The target is a uracil-DNA glycosylase-like domain-containing protein from Sphingomonadaceae.

Target sequence: MTSIPNTTFADRVIDFYNSFEKFAWTDGELALVSPVGNERRQAAFEKFCHKFYHDNNDRVFCLGINPSRVRNSSTGVPYTDGFALENTCEIQNDFSKSRELSSIFFNKAVEHFGGAEEFYKSFYPGAVFPLSILSSKKYCNYYDSNVPEKVREMIPEMLQEQCKIGSNRRLIIIGSGDNAKHLGRLNDELGLFDWVEILEHPRYIMQYKSKDLETYLEKYVGVFKKAVGV

Starting nanobody, numbered sequentially along the chain: QVQLQESGGGLVQAGGSLRLSCAASGRTDSINAMGWFRQAPGKEREFVAAVGGLFGSTYNADSVKGRFTISRDNAKNTVSLQMNSLKPEDTAVYYCAAGKALARTEKRYDYWGQGTQVTVSS

Predicted starting complex, target first:
Amino acid sequence: MTSIPNTTFADRVIDFYNSFEKFAWTDGELALVSPVGNERRQAAFEKFCHKFYHDNNDRVFCLGINPSRVRNSSTGVPYTDGFALENTCEIQNDFSKSRELSSIFFNKAVEHFGGAEEFYKSFYPGAVFPLSILSSKKYCNYYDSNVPEKVREMIPEMLQEQCKIGSNRRLIIIGSGDNAKHLGRLNDELGLFDWVEILEHPRYIMQYKSKDLETYLEKYVGVFKKAVGV
Amino acid sequence: QVQLQESGGGLVQAGGSLRLSCAASGRTDSINAMGWFRQAPGKEREFVAAVGGLFGSTYNADSVKGRFTISRDNAKNTVSLQMNSLKPEDTAVYYCAAGKALARTEKRYDYWGQGTQVTVSS
Repeated sequence: MTSIPNTTFADRVIDFYNSFEKFAWTDGELALVSPVGNERRQAAFEKFCHKFYHDNNDRVFCLGINPSRVRNSSTGVPYTDGFALENTCEIQNDFSKSRELSSIFFNKAVEHFGGAEEFYKSFYPGAVFPLSILSSKKYCNYYDSNVPEKVREMIPEMLQEQCKIGSNRRLIIIGSGDNAKHLGRLNDELGLFDWVEILEHPRYIMQYKSKDLETYLEKYVGVFKKAVGV
Repeated sequence: QVQLQESGGGLVQAGGSLRLSCAASGRTDSINAMGWFRQAPGKEREFVAAVGGLFGSTYNADSVKGRFTISRDNAKNTVSLQMNSLKPEDTAVYYCAAGKALARTEKRYDYWGQGTQVTVSS
């Protein structure tokens, strides 16, 4: 029988994101913005974590790039718009129900895998850089050349801290281009993951591969099943 | 621009303990990681442990996990390595290193101390 410790996976996720208050800042042309940085998004994020992460199981990490531009419609939950939060996650909320492309695809994959409860007991979606980046008021990926090197210098320690939430050392890289290149190199230097798979980013699939959507959904679910199997 | 000075090395019996220290001086504002590497005779230099400047995160090599503890003193710009349950295979020159970001590869560290000898007798 597994006992529940004083600190759960949910508590560690919440603590990790709360630690970003000291890093969520603006310095001239650069802004780093927490995806959970107001009361409304924080409340939704905590409710999600307590519903799905209320245990001490280690999980497969699914790491995307960094959060998109934070908007009033943002829920703070990775890959989860207000519609998916209500319908896939069954969490009542007052966020916009407009559909975001990455959320559409990712949550269809969650549903095809077996639904949110089955998915989130084994998987932790996050990001290599867990803050939204604005450089000269433009949204940037952490690997973009106009992002100052000091931002990328934070990543090794942030990734190490994220893994302490409860990594089982299995990684699914979300984004087969530059994210896979940079995260792969980071892992060579840090040795945090022993098993690695790469999937195309949901936005790429929805924008460029919509005629093959079922093929990519099957690929996602197949990799999810492989990650939890021996 | 950054000088690192190790101290605390010496001779110790197997099963014993030592505490290494490393003081950083100079322009330390660009240092976000400090750590320890070691080199045994006839072997390549290997990673031991590091601590980050952003969260105080620590990372230990598997060979020393559970026996060695790295810590940082923010007020003194020092890093320490508490080495417990020492074994003869821990015998090496221990080097302090400093760099811009946490890593286990020596090429990511820009500044190095001269090293301090640790000898563990059987």

Every structure and outcome here is a computed prediction, and none comes from an experiment.

## S57N and A103G

Does the S57N, A103G mutant hold the target more tightly? Seemingly not; its predicted grip stays similar. In CDR2, S57 hydrogen-bonds to the target's E157 and E161. The longer asparagine trades these bonds for ones to K164 and the E157 backbone. In CDR3, glycine at 103 only grazes the target's E189 and L190, as alanine does. The starting design remains the parent.

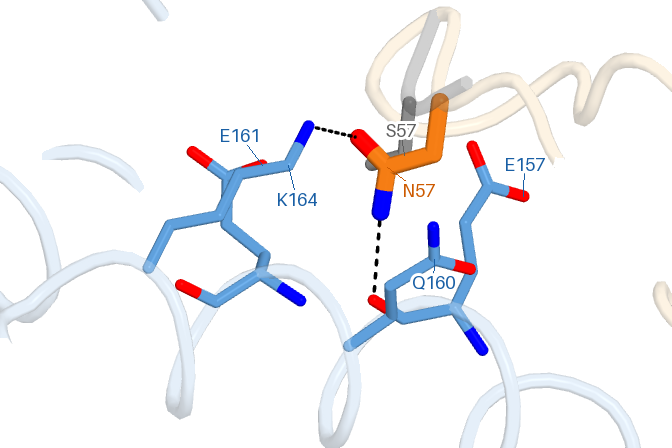
S57N beside target residues E157, Q160, E161 and K164, with the old side chain gray, the new one orange and the target blue. These views use one predicted model apiece and draw its polar contacts as dashes; the description keeps to bonds found in a majority of the models.

## L102W and T105N

How does the L102W, T105N mutant fare against the parent? About equally, the prediction says. Tryptophan rests against the target's P156, Q160 and L190, which leucine only skims, while CDR3 position 105 stays at the fringe. However, the binder's Y59 loses its contacts with L190, which may cancel any gain. Neither mutation is kept.

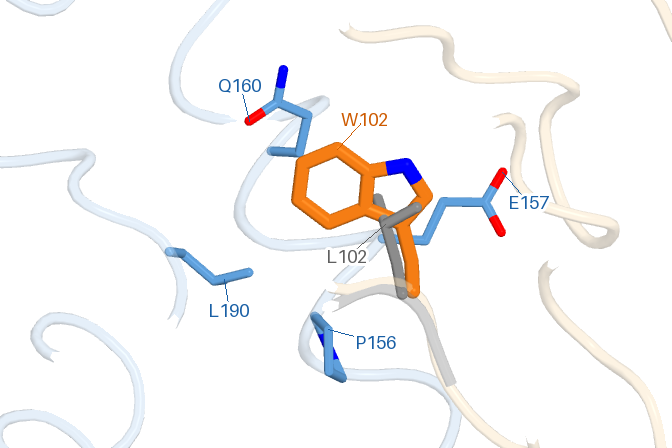
L102W with the target's P156, E157, Q160 and L190.

## L102T

Is the L102T mutant a poorer binder than the parent? Yes, it is predicted to be poorer. No reliable bound arrangement emerges, so there are no new contacts to compare. Leucine's contacts are light, but a smaller, more polar threonine may be less able to cover the greasy surface around the target's P156 and L190. Leucine stays.

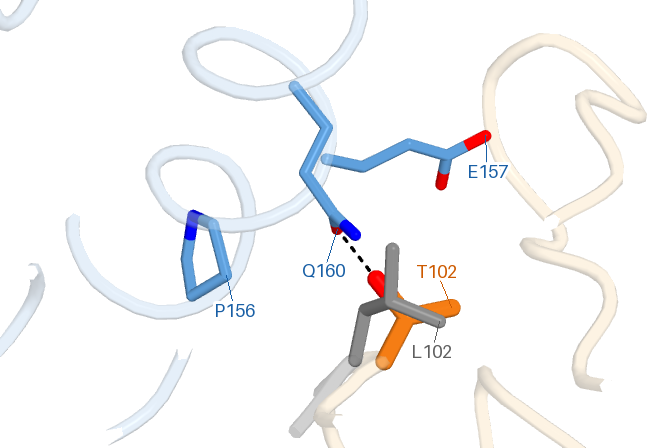
L102T near the target's P156, E157 and Q160.

## L54W and A103F

Is the L54W, A103F mutant a tighter or a looser binder? Tighter, by prediction. In CDR2, W54 lies against the same target residues as leucine, F23, M154 and E157. It keeps the backbone hydrogen bond to E157 but drops the one to K22.

In CDR3, F103 reaches across the target's P156, L186, E189 and L190, where alanine hardly makes contact. Both rings plausibly bury more hydrophobic surface, though the credit cannot be divided between them. This mutant becomes the parent.

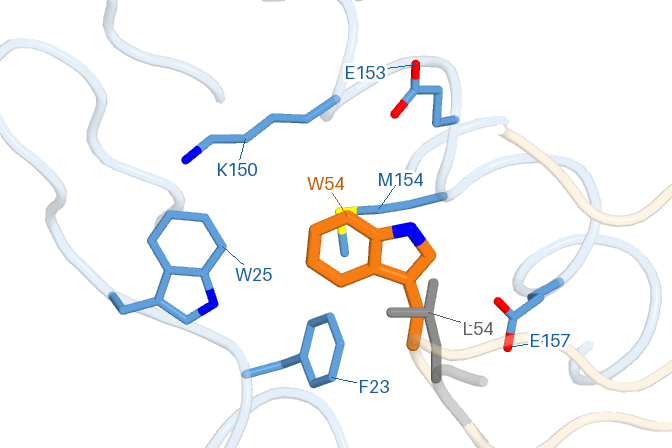
L54W among the target's F23, W25, K150, E153, M154 and E157.

## K100I

Does K100I strengthen the nanobody's hold? Seemingly not; its predicted grip loosens sharply. Isoleucine still touches the target's E153, as this CDR3 lysine does, but the binder's G53 loses its backbone hydrogen bond to E157, and W54 loses its side-chain contact there. Lysine makes no salt bridge in the model, yet its positive charge and flexibility may suit this glutamate-rich helix better than a branched hydrocarbon does. K100 stays.

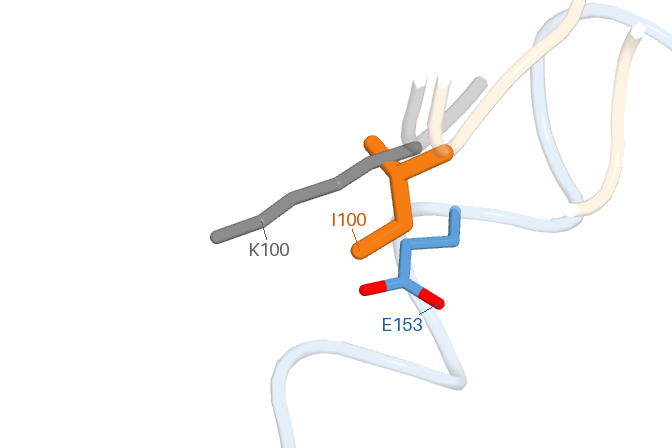
K100I next to the target's E153.

## K100L and A101V

How does the K100L, A101V mutant compare with the parent? It is predicted to fare far worse. Both original residues lean on the target's E153, and the mutant cannot be placed with any certainty. Losing the lysine may again be the problem, although the bulkier valine could also contribute. Both mutations are dropped.

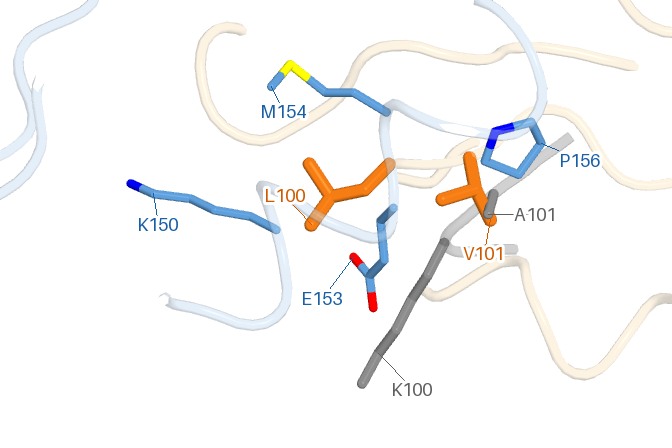
K100L and A101V near the target's K150, E153, M154 and P156.

## L102F and R104Y

Is the L102F, R104Y mutant a poorer binder? No, it is predicted to be a better one. In the parent, L102 rests on the target's E157 alone, whereas phenylalanine spreads over P156, E157 and Q160. At 104, arginine's hydrogen bond to the target's L190 backbone gives way to a tyrosine that sits against L190 and hydrogen-bonds to Q160.

With F103, this makes three consecutive aromatic residues in CDR3, which seem well matched to the nonpolar patch between two target helices. The pair carries forward into the new parent.

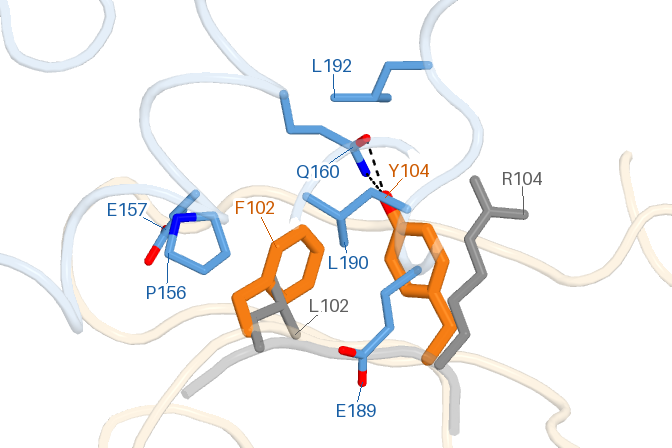
L102F and R104Y with the target's P156, E157, Q160, E189, L190 and L192.

## F55Y

Does F55Y make for a tighter or a looser binder? Looser, in the model. This CDR2 phenylalanine nestles against the target's F23, E157, M158 and E161. Tyrosine keeps all of that and adds a hydrogen bond to S19, but the binder's S57 and F102 lose contacts with E157, even as other contacts form. Making room for the hydroxyl may shift the interface at a cost the new bond cannot repay. F55 stays.

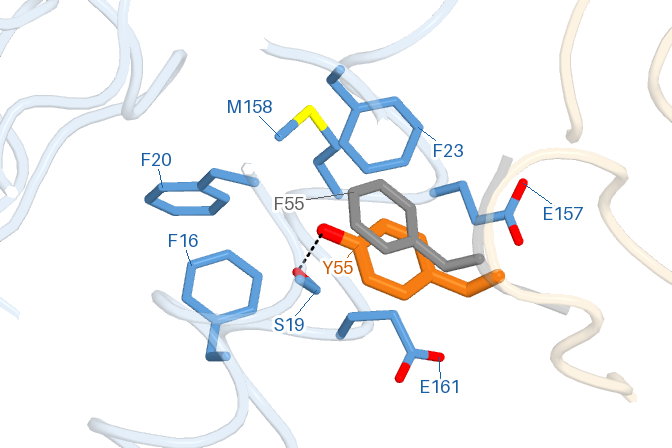
F55Y among the target's F16, S19, F20, F23, E157, M158 and E161.

## F102H

Does the F102H mutant cling more tightly to the target? Seemingly not; its predicted hold is much weaker, and it finds no dependable binding position. Histidine is aromatic too, but smaller and more polar than the ring covering the target's P156, E157 and Q160. Together with the threonine result, this suggests that 102 needs hydrophobic bulk. Phenylalanine is retained.

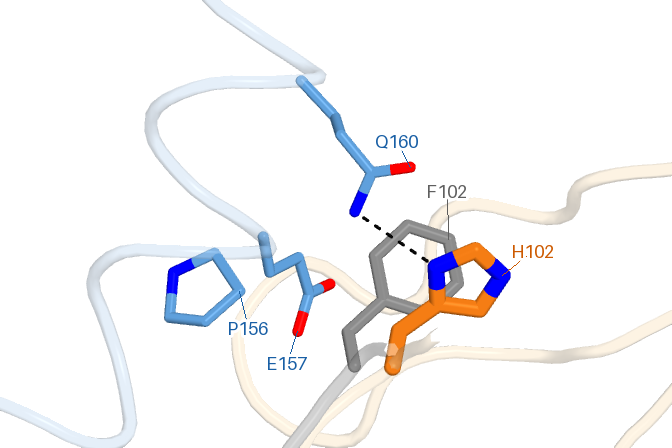
F102H beside the target's P156, E157 and Q160.

## S57T

How does the S57T mutant fare? Better than the parent, according to the prediction. Threonine preserves serine's side-chain hydrogen bonds to the target's E157 and E161 and adds contact with Q160, though a backbone bond to E157 goes. The binder's N32, in CDR1, now hydrogen-bonds to E157, and W54 settles against that glutamate. The added methyl group probably improves the fit while leaving the hydroxyl in place. This mutant is the new parent.

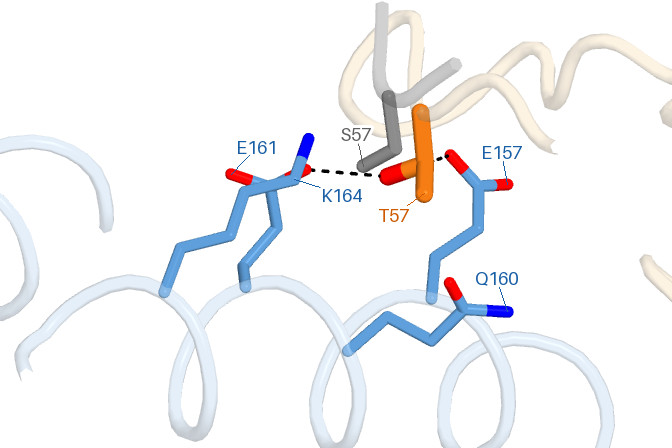
S57T with the target's E157, Q160, E161 and K164.

## W54D

Is the W54D mutant a poorer binder than its parent? Yes, far poorer by prediction, with no trustworthy bound structure. Tryptophan covers the target's F23 and M154 and lies along E157. Aspartate likely fails on two fronts, removing that hydrophobic cover and bringing a negative charge close to E153 and E157. W54 stays.

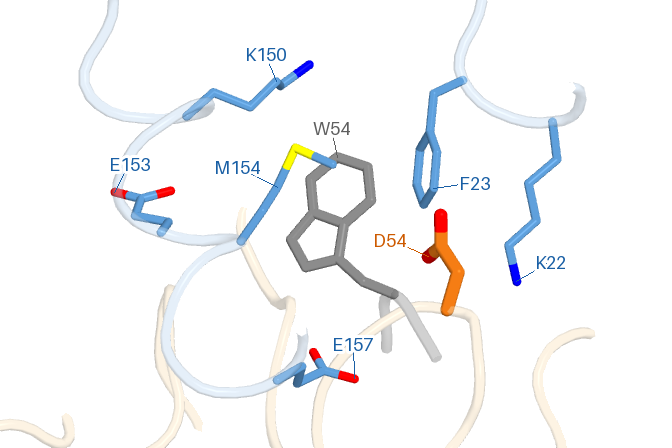
W54D, overlaid on the parent's pose, near the target's K22, F23, K150, E153, M154 and E157.

## G53A and Y104R

Is the G53A, Y104R mutant tighter or looser? Neither; its predicted affinity roughly matches the parent's. A53 keeps glycine's backbone hydrogen bond to the target's E157. R104 still bonds to Q160, but swaps tyrosine's nonpolar contact with L190 for a hydrogen bond to that residue's backbone.

Elsewhere, the binder loses the bond from N32 to E157 and a salt bridge from K107 to E189. In return, its F55, T57 and T58 gain contacts with the target's F16, E157 and K164, respectively. The parent is unchanged.

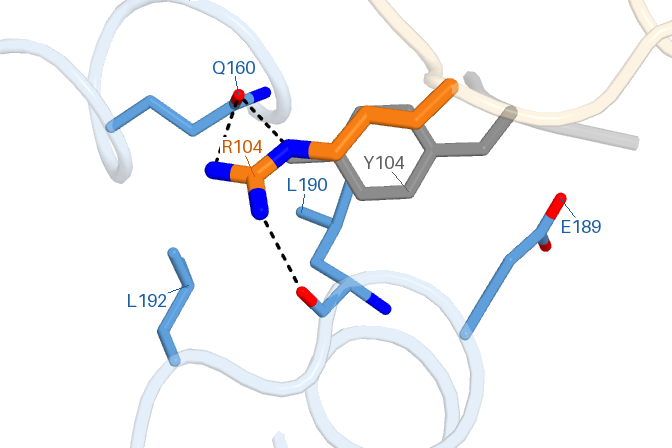
Y104R, from the double mutant, with the target's Q160, E189, L190 and L192.

## Y104R alone

Does Y104R by itself give a firmer hold? Seemingly not; the predicted grip loosens. Arginine makes the same two hydrogen bonds, and the same N32 and K107 interactions disappear. This time CDR2 gains nothing, and the binder's F103 also loses touch with the target's L190. Tyrosine thus appears to be the better partner for L190, and G53A may offset its loss in the double mutant. Y104 stays.

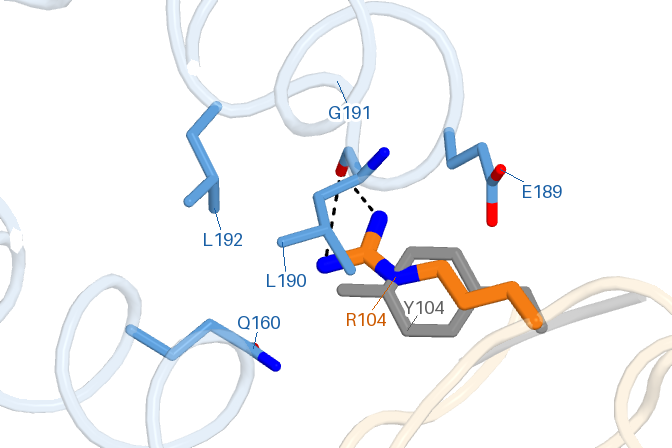
Y104R beside the target's Q160, E189, L190, G191 and L192.

## N32R and Y104I

How does the N32R, Y104I mutant do against the parent? Far worse, the model suggests. Although its charge looks complementary, R32 only brushes the target's E157, where asparagine makes a hydrogen bond. I104 contacts the target's E189 and L190 but cannot hydrogen-bond to Q160, and the binder's K107 again loses its salt bridge. Either mutation could be responsible, and neither is kept.

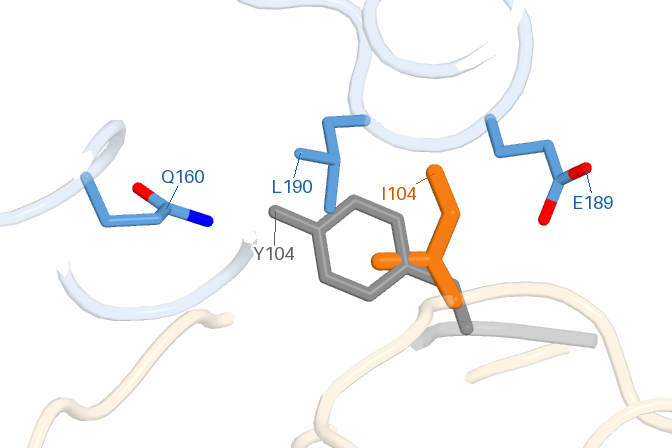
Y104I with the target's Q160, E189 and L190.

## F55L and T105M

Is the F55L, T105M mutant a poorer binder? Yes, it is predicted to be much poorer, and its placement on the target is unresolved. T105 scarcely meets the target's E189, whereas F55 has extensive contacts, including F23 and M158. Losing that ring is the likelier cause, though methionine's effect is not tested separately. The parent stands.

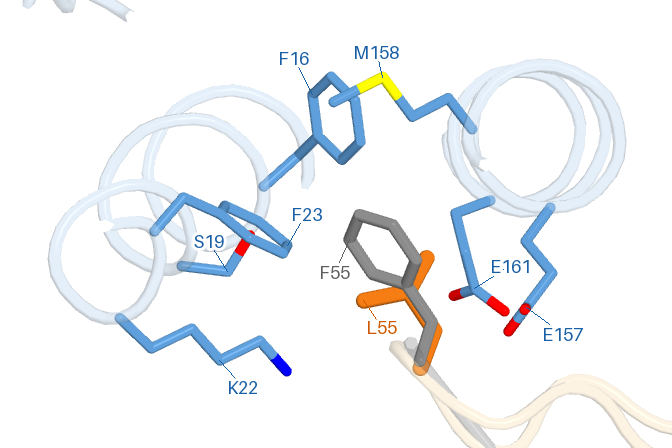
F55L, overlaid on the parent's pose, among the target's F16, S19, K22, F23, E157, M158 and E161.

## What this target wants

The best design carries L54W, S57T, L102F, A103F and R104Y. It is predicted to bind far better than the starting nanobody, though its modelled interface is only moderately certain.

Final sequence: QVQLQESGGGLVQAGGSLRLSCAASGRTDSINAMGWFRQAPGKEREFVAAVGGWFGTTYNADSVKGRFTISRDNAKNTVSLQMNSLKPEDTAVYYCAAGKAFFYTEKRYDYWGQGTQVTVSS

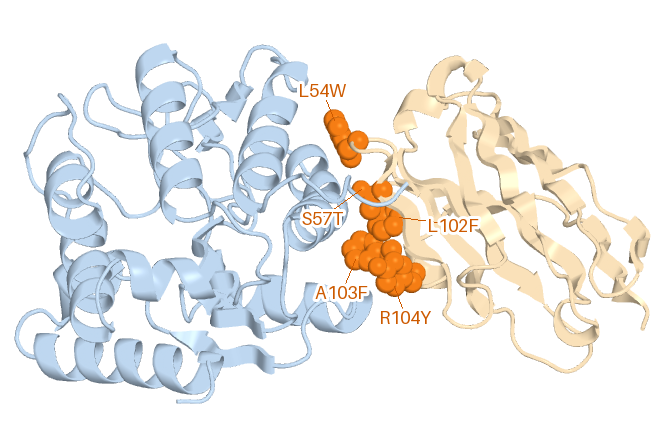
The final complex, with the target pale blue, the binder pale orange and the side chains that differ from the start as orange spheres.

The predictions favor aromatic side chains on two hydrophobic patches. In CDR2, W54 and F55 cover the target's F23, M154 and M158. In CDR3, F102 and F103 flank the target's P156, with F103 extending to L186 and L190. Tyrosine suits 104, apparently because it can both cover L190 and hydrogen-bond to Q160.

The polar hub is the target's E157, which takes hydrogen bonds from the binder's backbone at 53 through 56 and from N32 and T57. Threonine is the favored residue at 57, where it also bonds to E161. Positive residues line the acidic edges, with the binder's K100 beside E153 and its K107 and R108 forming salt bridges to E189.

The predictions argue against aspartate at 54, tyrosine at 55, small or polar residues at 102, and a hydrophobic replacement for K100. Leucine at 55, arginine at 32 and isoleucine at 104 are also suspect, though each appears only alongside another mutation. An added hydrogen bond or complementary charge is no guarantee of better predicted binding, especially when contacts around E157 are lost.